Researcher: The target is a lipoyl-binding domain-containing protein from Thermodesulfobacteriota, possibly a single domain of it: MKSEIISPMPGIVVDVLVNKGDSVLAGQDAVIIESMKMENPLRAPADGTVADVLVAKNDNVAMNQVLVIIN

The starting design is a 77-residue minibinder: SLSEEEVRRVEEEIREVLREIYREVGILVTDEQIEMPIRFAREAPREFVEGMRELLKKVSEEKQRRFYELVEEHMRQ

Computed backbone of the complex, before any changes:
Amino acid sequence: MKSEIISPMPGIVVDVLVNKGDSVLAGQDAVIIESMKMENPLRAPADGTVADVLVAKNDNVAMNQVLVIIN
Amino acid sequence: SLSEEEVRRVEEEIREVLREIYREVGILVTDEQIEMPIRFAREAPREFVEGMRELLKKVSEEKQRRFYELVEEHMRQ
């Protein structure tokens, strides 16, 4: 079962904390975005393995854009 | 303009429709994750509506209408 980490608002990627192949736990920080003058950690919604990382530091991201795919 | 109580009610309804939209498109969200779009809607409502446009194309027309009606009501504050 696939899950995704999405950006809940437009912003800029401050850091990417996971790599393809990593195991992650639900609630684990995976990407940090800056939005509305705040750094916002975006967390894995479920346990799994990172199947793909679709963004890099300094990328602009849109609301609801998929950033990380977790299997 | 809306009272504090009316704003709280409208935001709760927006929270619920967002959960339904995310569920329909297959995006898992937690209660914590829903609070960021709500803050976005409060602080930058026009940008929030624009940001939701692409996702809304993937859900029923009924949910689209409900979303826009709620956000329009919210923006009247």

How does it sit on the target?

Modeller: Every structure and binding outcome here is a prediction from a modelled interface, not a measurement. On the binder's second helix, Met36, Pro37 and Phe40 cover the target's Pro8, Met9 and Pro10 loop, while Glu32 and Gln33 make polar contacts with target Arg43. The binder's first helix reaches target Asn64, its third lies against target Met63 and Asn64, and a binder loop touches target Ile6 and Pro45.

Researcher: What does p.Met36Arg do, in the binder's second helix?

Modeller: Predicted affinity is lower. The methionine nestles among target Pro8, Met9, Asn40 and Leu42, and the arginine variant cannot be placed reliably. A charge probably suits this largely nonpolar patch poorly.

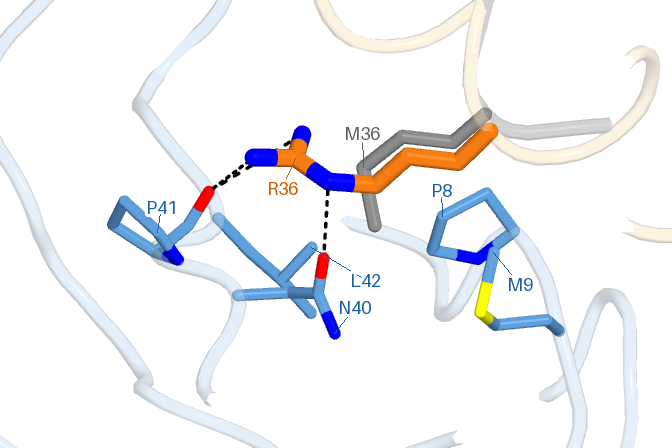
Binder p.Met36Arg, with the old side chain gray, the new one orange, and target Pro8, Met9, Asn40 and Leu42 blue. Throughout, dashed lines are the polar contacts of just the one model drawn; the text follows the consensus of the predictions, so the two can differ.

Researcher: And p.Tyr22Leu, in the first helix?

Modeller: It scores far below the start. Tyrosine hydrogen-bonds to target Asn64, which a leucine side chain cannot do, and the variant's binding position is uncertain.

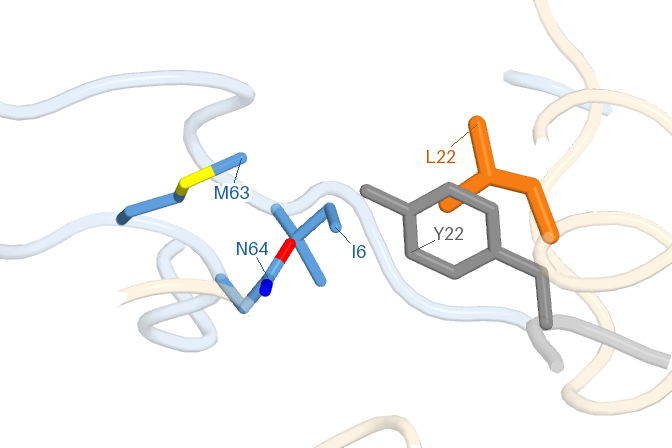
Binder p.Tyr22Leu near target Ile6, Met63 and Asn64.

Researcher: What about p.Phe40Leu, in the second helix?

Modeller: It ranks about level, so the start remains the running best. Phenylalanine touches target Met9, Pro10, Met36 and Met63, of which leucine keeps only Pro10. Binder Pro37 gains target Met63, and binder Gln33 loses its hydrogen bond. The contacts don't explain the unchanged rank.

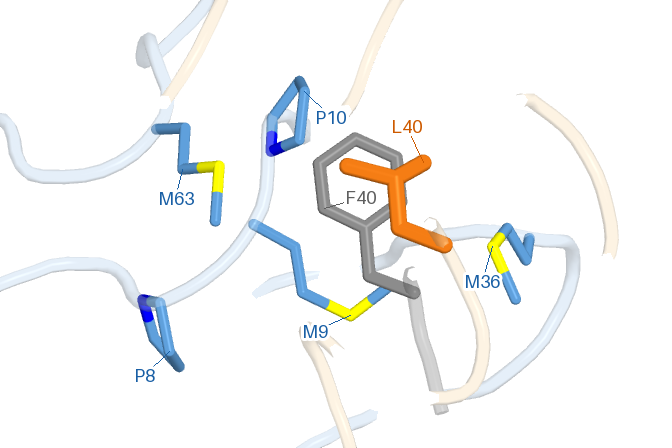
Binder p.Phe40Leu with target Met9, Pro10, Met36 and Met63.

Researcher: How does p.Gln33Met fare, on the same helix?

Modeller: Computed binding goes up, making this the running best. Glutamine's hydrogen bond to the backbone of target Arg43 gives way to methionine resting on target Ile6, and binder Pro37 picks up target Met63. The added nonpolar contact may outweigh the lost bond.

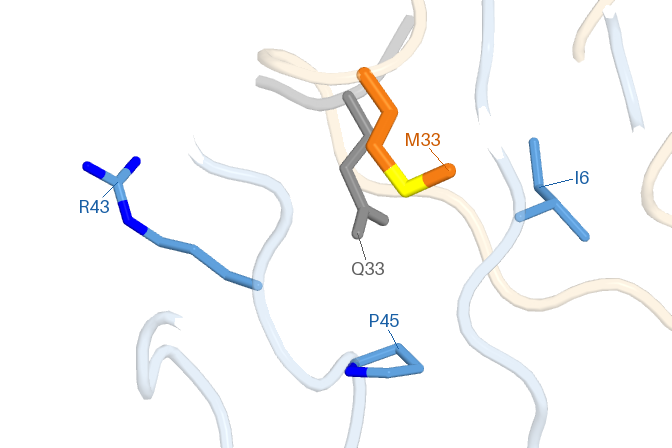
Binder p.Gln33Met beside target Ile6, Arg43 and Pro45.

Researcher: On that design, what comes of p.Phe40Arg?

Modeller: Predicted affinity is far lower. The ring lies on target Met9, Pro10 and Met63, whereas arginine yields no dependable arrangement. These greasy side chains offer nothing to pair with a charge, which is a likely cause.

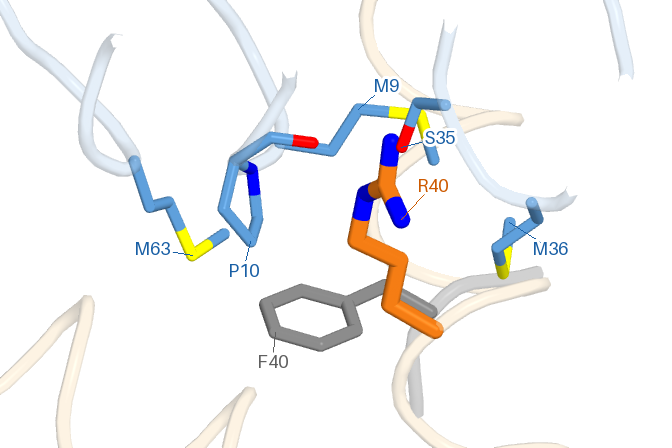
Binder p.Phe40Arg laid onto the earlier pose, with target Met9, Pro10, Met36 and Met63.

Researcher: And p.Gly51Met, in the third helix?

Modeller: That ranks far lower. Glycine only grazes target Met63 and Asn64, and the methionine variant has no trustworthy placement. Having no side chain here may be what lets the helix approach.

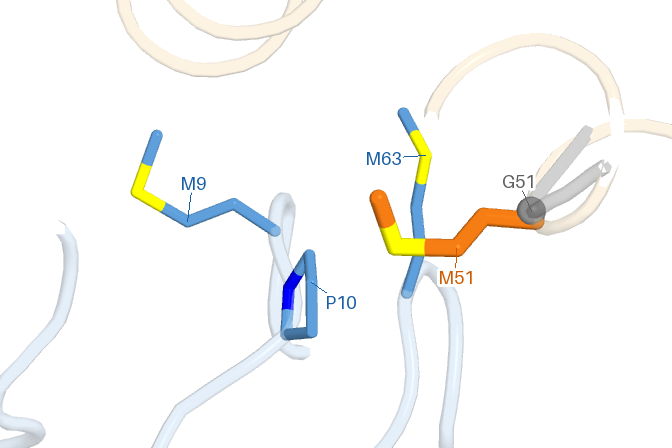
Binder p.Gly51Met laid onto the earlier pose, with target Met9, Pro10 and Met63.

Researcher: What happens with p.Leu28Ile, in the loop?

Modeller: Computed binding is about unchanged, and leucine stays. Both isomers lean on target Pro45, which seems indifferent to where the side chain branches.

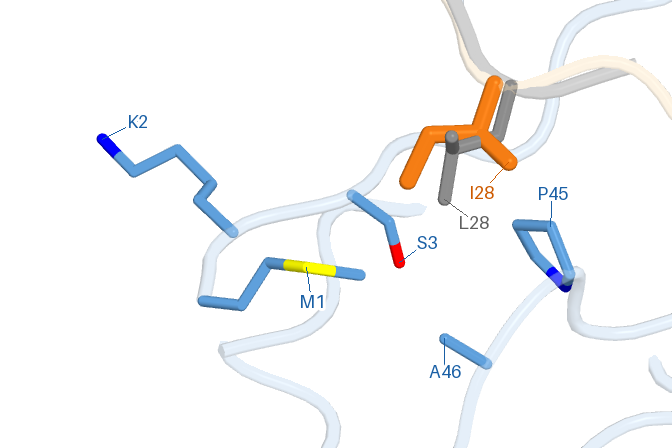
Binder p.Leu28Ile near target Ser3, Pro45 and Ala46.

Researcher: What about p.Glu43Phe, in the second helix?

Modeller: It scores above the running best and is carried forward. Glutamate touches target Met36, while phenylalanine covers both that residue and target Lys37. Binder Arg39 also gains target Met36 but loses a hydrogen bond to target Asn40, and binder Met33 and Pro37 release target Ile6 and Met63, respectively. A ring plausibly suits the methionine and the lysine's hydrocarbon stem well enough to offset those losses.

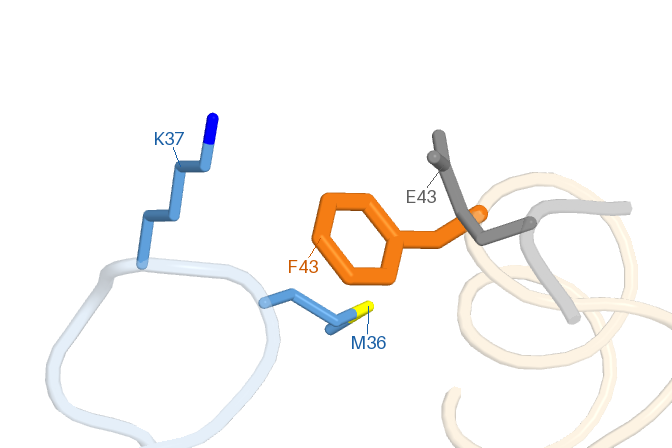
Binder p.Glu43Phe with target Met36 and Lys37.

Researcher: How does p.Phe48Trp do, in the third helix?

Modeller: Computed binding goes down sharply. Either ring meets target Met63. Binder Met33 regains target Ile6, but binder Met36 loses target Asn40 and binder Leu55 loses target Asn64. The bulkier ring may nudge the interface out of place.

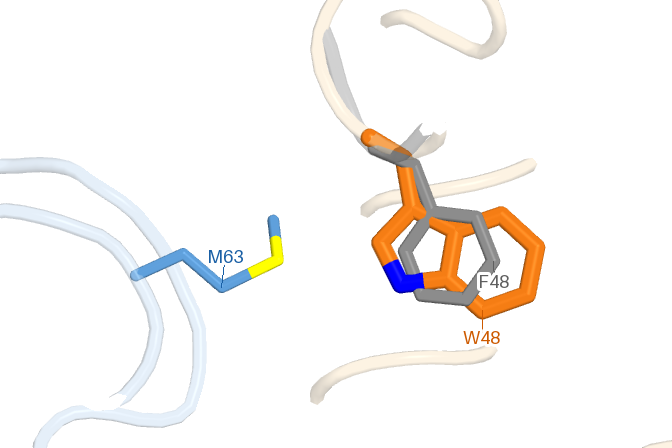
Binder p.Phe48Trp beside target Met63.

Researcher: Back in the first helix, what does p.Tyr22Ser do?

Modeller: It ranks far lower. Tyrosine lies against target Ile6 and Asn64 and hydrogen-bonds to the latter, while serine leaves the complex poorly defined. Together with the leucine swap, this suggests that neither a hydroxyl nor nonpolar bulk alone replaces tyrosine.

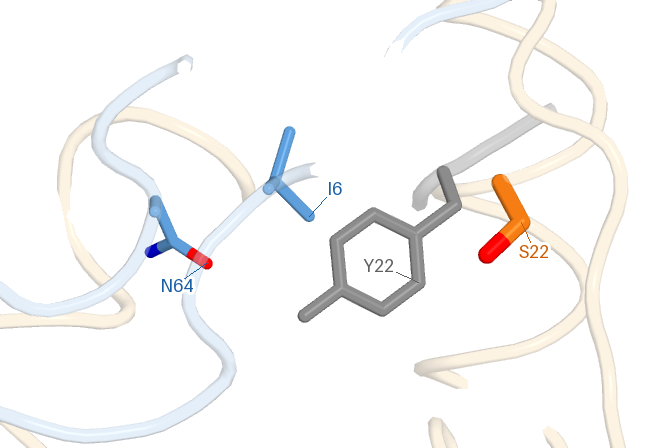
Binder p.Tyr22Ser with target Ile6 and Asn64.

Researcher: And p.Pro37Leu, within the second helix?

Modeller: Predicted affinity is higher, and the swap joins the running best. Leucine keeps proline's contact with target Pro8. Binder Met33 now reaches that residue too, and binder Glu32 settles against target Arg43. Binder Phe40, Phe43 and Leu55 lose packing with target Met36, Lys37 and Asn64, respectively. Leucine restores a backbone hydrogen-bond donor, so a better-seated helix is one possible reason.

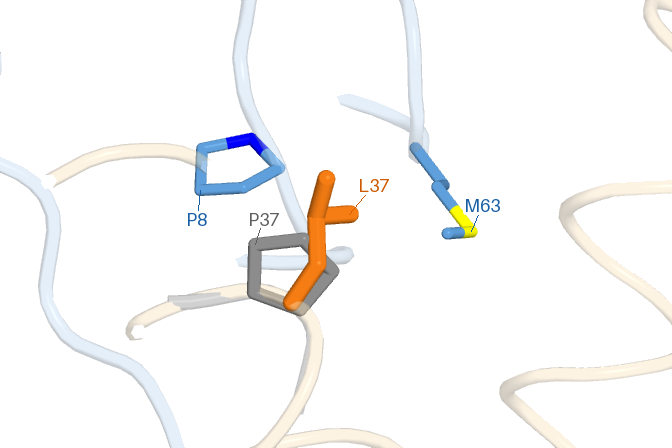
Binder p.Pro37Leu near target Pro8 and Met63.

Researcher: What does the loop make of p.Leu28Glu?

Modeller: This step scores below the running best. Leucine's contact with target Pro45 disappears, and glutamate merely brushes target Ser3. Since isoleucine is tolerated, the position appears to prefer a nonpolar side chain.

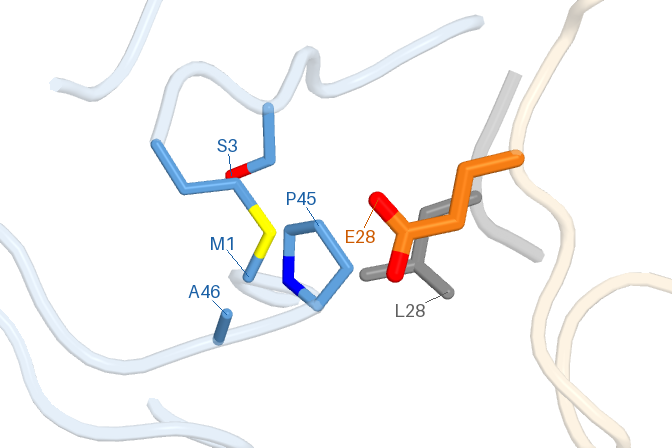
Binder p.Leu28Glu with target Ser3, Pro45 and Ala46.

Researcher: What if p.Phe40Leu is made on the present running best?

Modeller: Predicted affinity is now far lower. Leucine still touches target Met9, Pro10 and Met63. Binder Glu32 loses its packing against target Arg43, and the backbone of binder Gly51 gains a hydrogen bond to target Asn64. That hardly explains so large a drop, but a swap that is neutral in one design can evidently be costly in another.

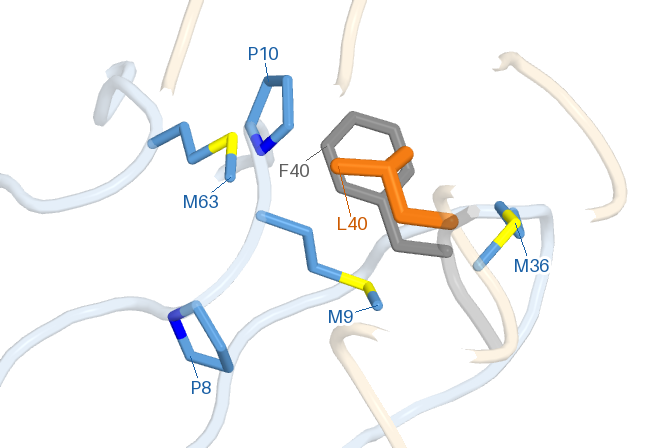
Binder p.Phe40Leu among target Pro8, Met9, Pro10, Met36 and Met63.

Researcher: How about p.Met52Lys, in the third helix?

Modeller: Computed binding goes down steeply. Lysine keeps methionine's contact with target Met63, and both it and the backbone of binder Gly51 hydrogen-bond to target Asn64. Binder Phe40 regains target Met36, but binder Tyr22 and Ile27 lose packing with target Asn64 and Ile6, respectively. The new bonds apparently cannot make up for methionine's fit.

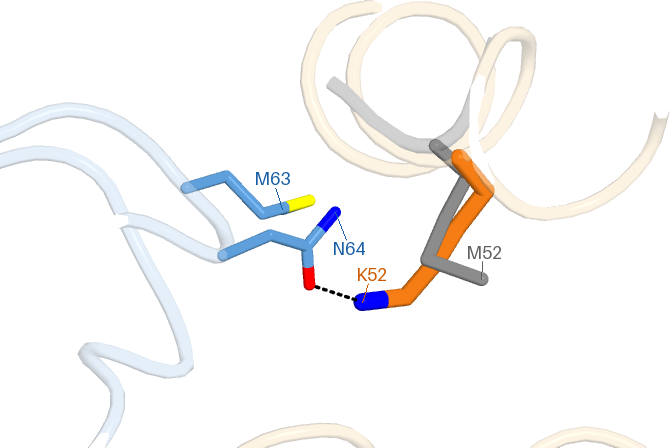
Binder p.Met52Lys beside target Met63 and Asn64.

Researcher: And p.Met52Ile, at the same position?

Modeller: It also ranks far lower. Isoleucine still meets target Met63, so the contacts offer no explanation. Charge cannot account for both swaps, and methionine's flexible, unbranched, nonpolar chain may be what matters.

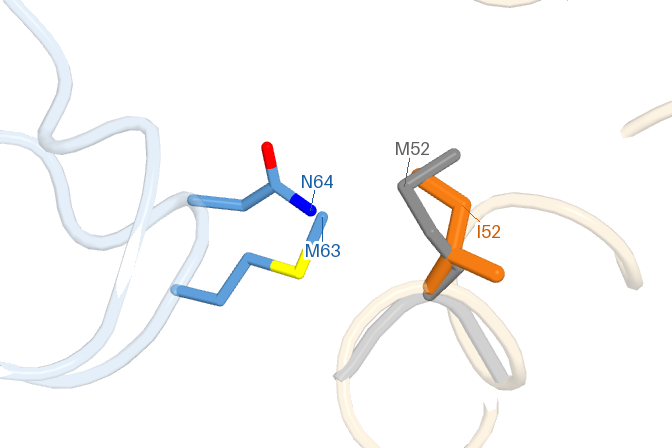
Binder p.Met52Ile beside target Met63 and Asn64.

Researcher: What does p.Met36Leu do in the binder's second helix?

Modeller: It scores about the same, and methionine is retained. Leucine holds target Pro8 and Met9 but lets go of Asn40 and Leu42. Given the arginine result, nonpolar character seems to count for more here than reach.

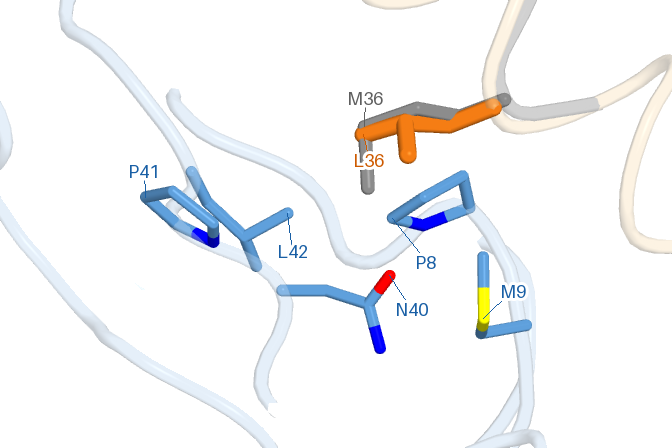
Binder p.Met36Leu with target Pro8, Met9, Asn40 and Leu42.

Researcher: What about p.Leu55Ala, in the third helix?

Modeller: Predicted affinity is lower. Both residues only skim target Asn64, so direct contact doesn't account for it. Leucine might help support the binder's own fold.

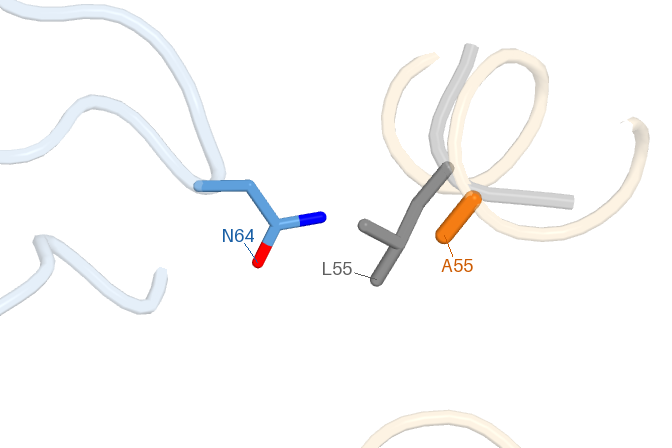
Binder p.Leu55Ala near target Asn64.

Researcher: And p.Arg39Phe, in the second helix?

Modeller: That step ranks lower. Arginine hardly reaches target Met36, whereas phenylalanine lies on target Met36 and Met38, and binder Phe40 gains target Met36 too. However, binder Met36 loses target Met9 and Asn40, so the new packing may come at a neighbour's expense.

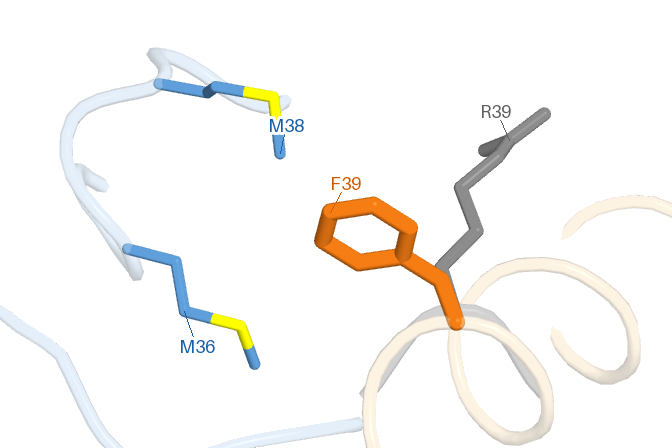
Binder p.Arg39Phe with target Met36 and Met38.

Researcher: Which design comes out best overall?

Modeller: The one carrying p.Gln33Met, p.Glu43Phe and p.Pro37Leu. It ranks far higher than the start, and its interface is confidently predicted: SLSEEEVRRVEEEIREVLREIYREVGILVTDEMIEMLIRFARFAPREFVEGMRELLKKVSEEKQRRFYELVEEHMRQ

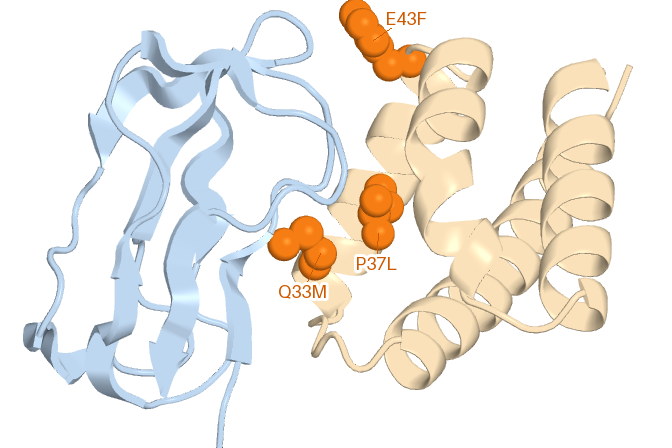
The whole final complex, with the target pale blue, the binder pale orange and the side chains that differ from the start as orange spheres.

Researcher: So what does this target want from a binder?

Modeller: The predictions favor a nonpolar helix face over target Pro8, Met9 and Pro10, made of binder Met33, methionine or leucine at 36, Leu37 and Phe40, with binder Phe43 extending it onto target Met36. They also favor binder Phe48 and Met52 against target Met63, binder Tyr22 spanning target Ile6 and Asn64, and leucine or isoleucine at binder position 28 on target Pro45. Binder Glu32 keeps a salt bridge with target Arg43, though no swap tests it.

They disfavor the charges tried at binder positions 28, 36, 40 and 52, extra bulk at 48 and 51, and smaller side chains at 22 and 55. Nonpolar character alone is not enough: phenylalanine at binder position 39, isoleucine at 52 and, in the best design, leucine at 40 all lower predicted affinity.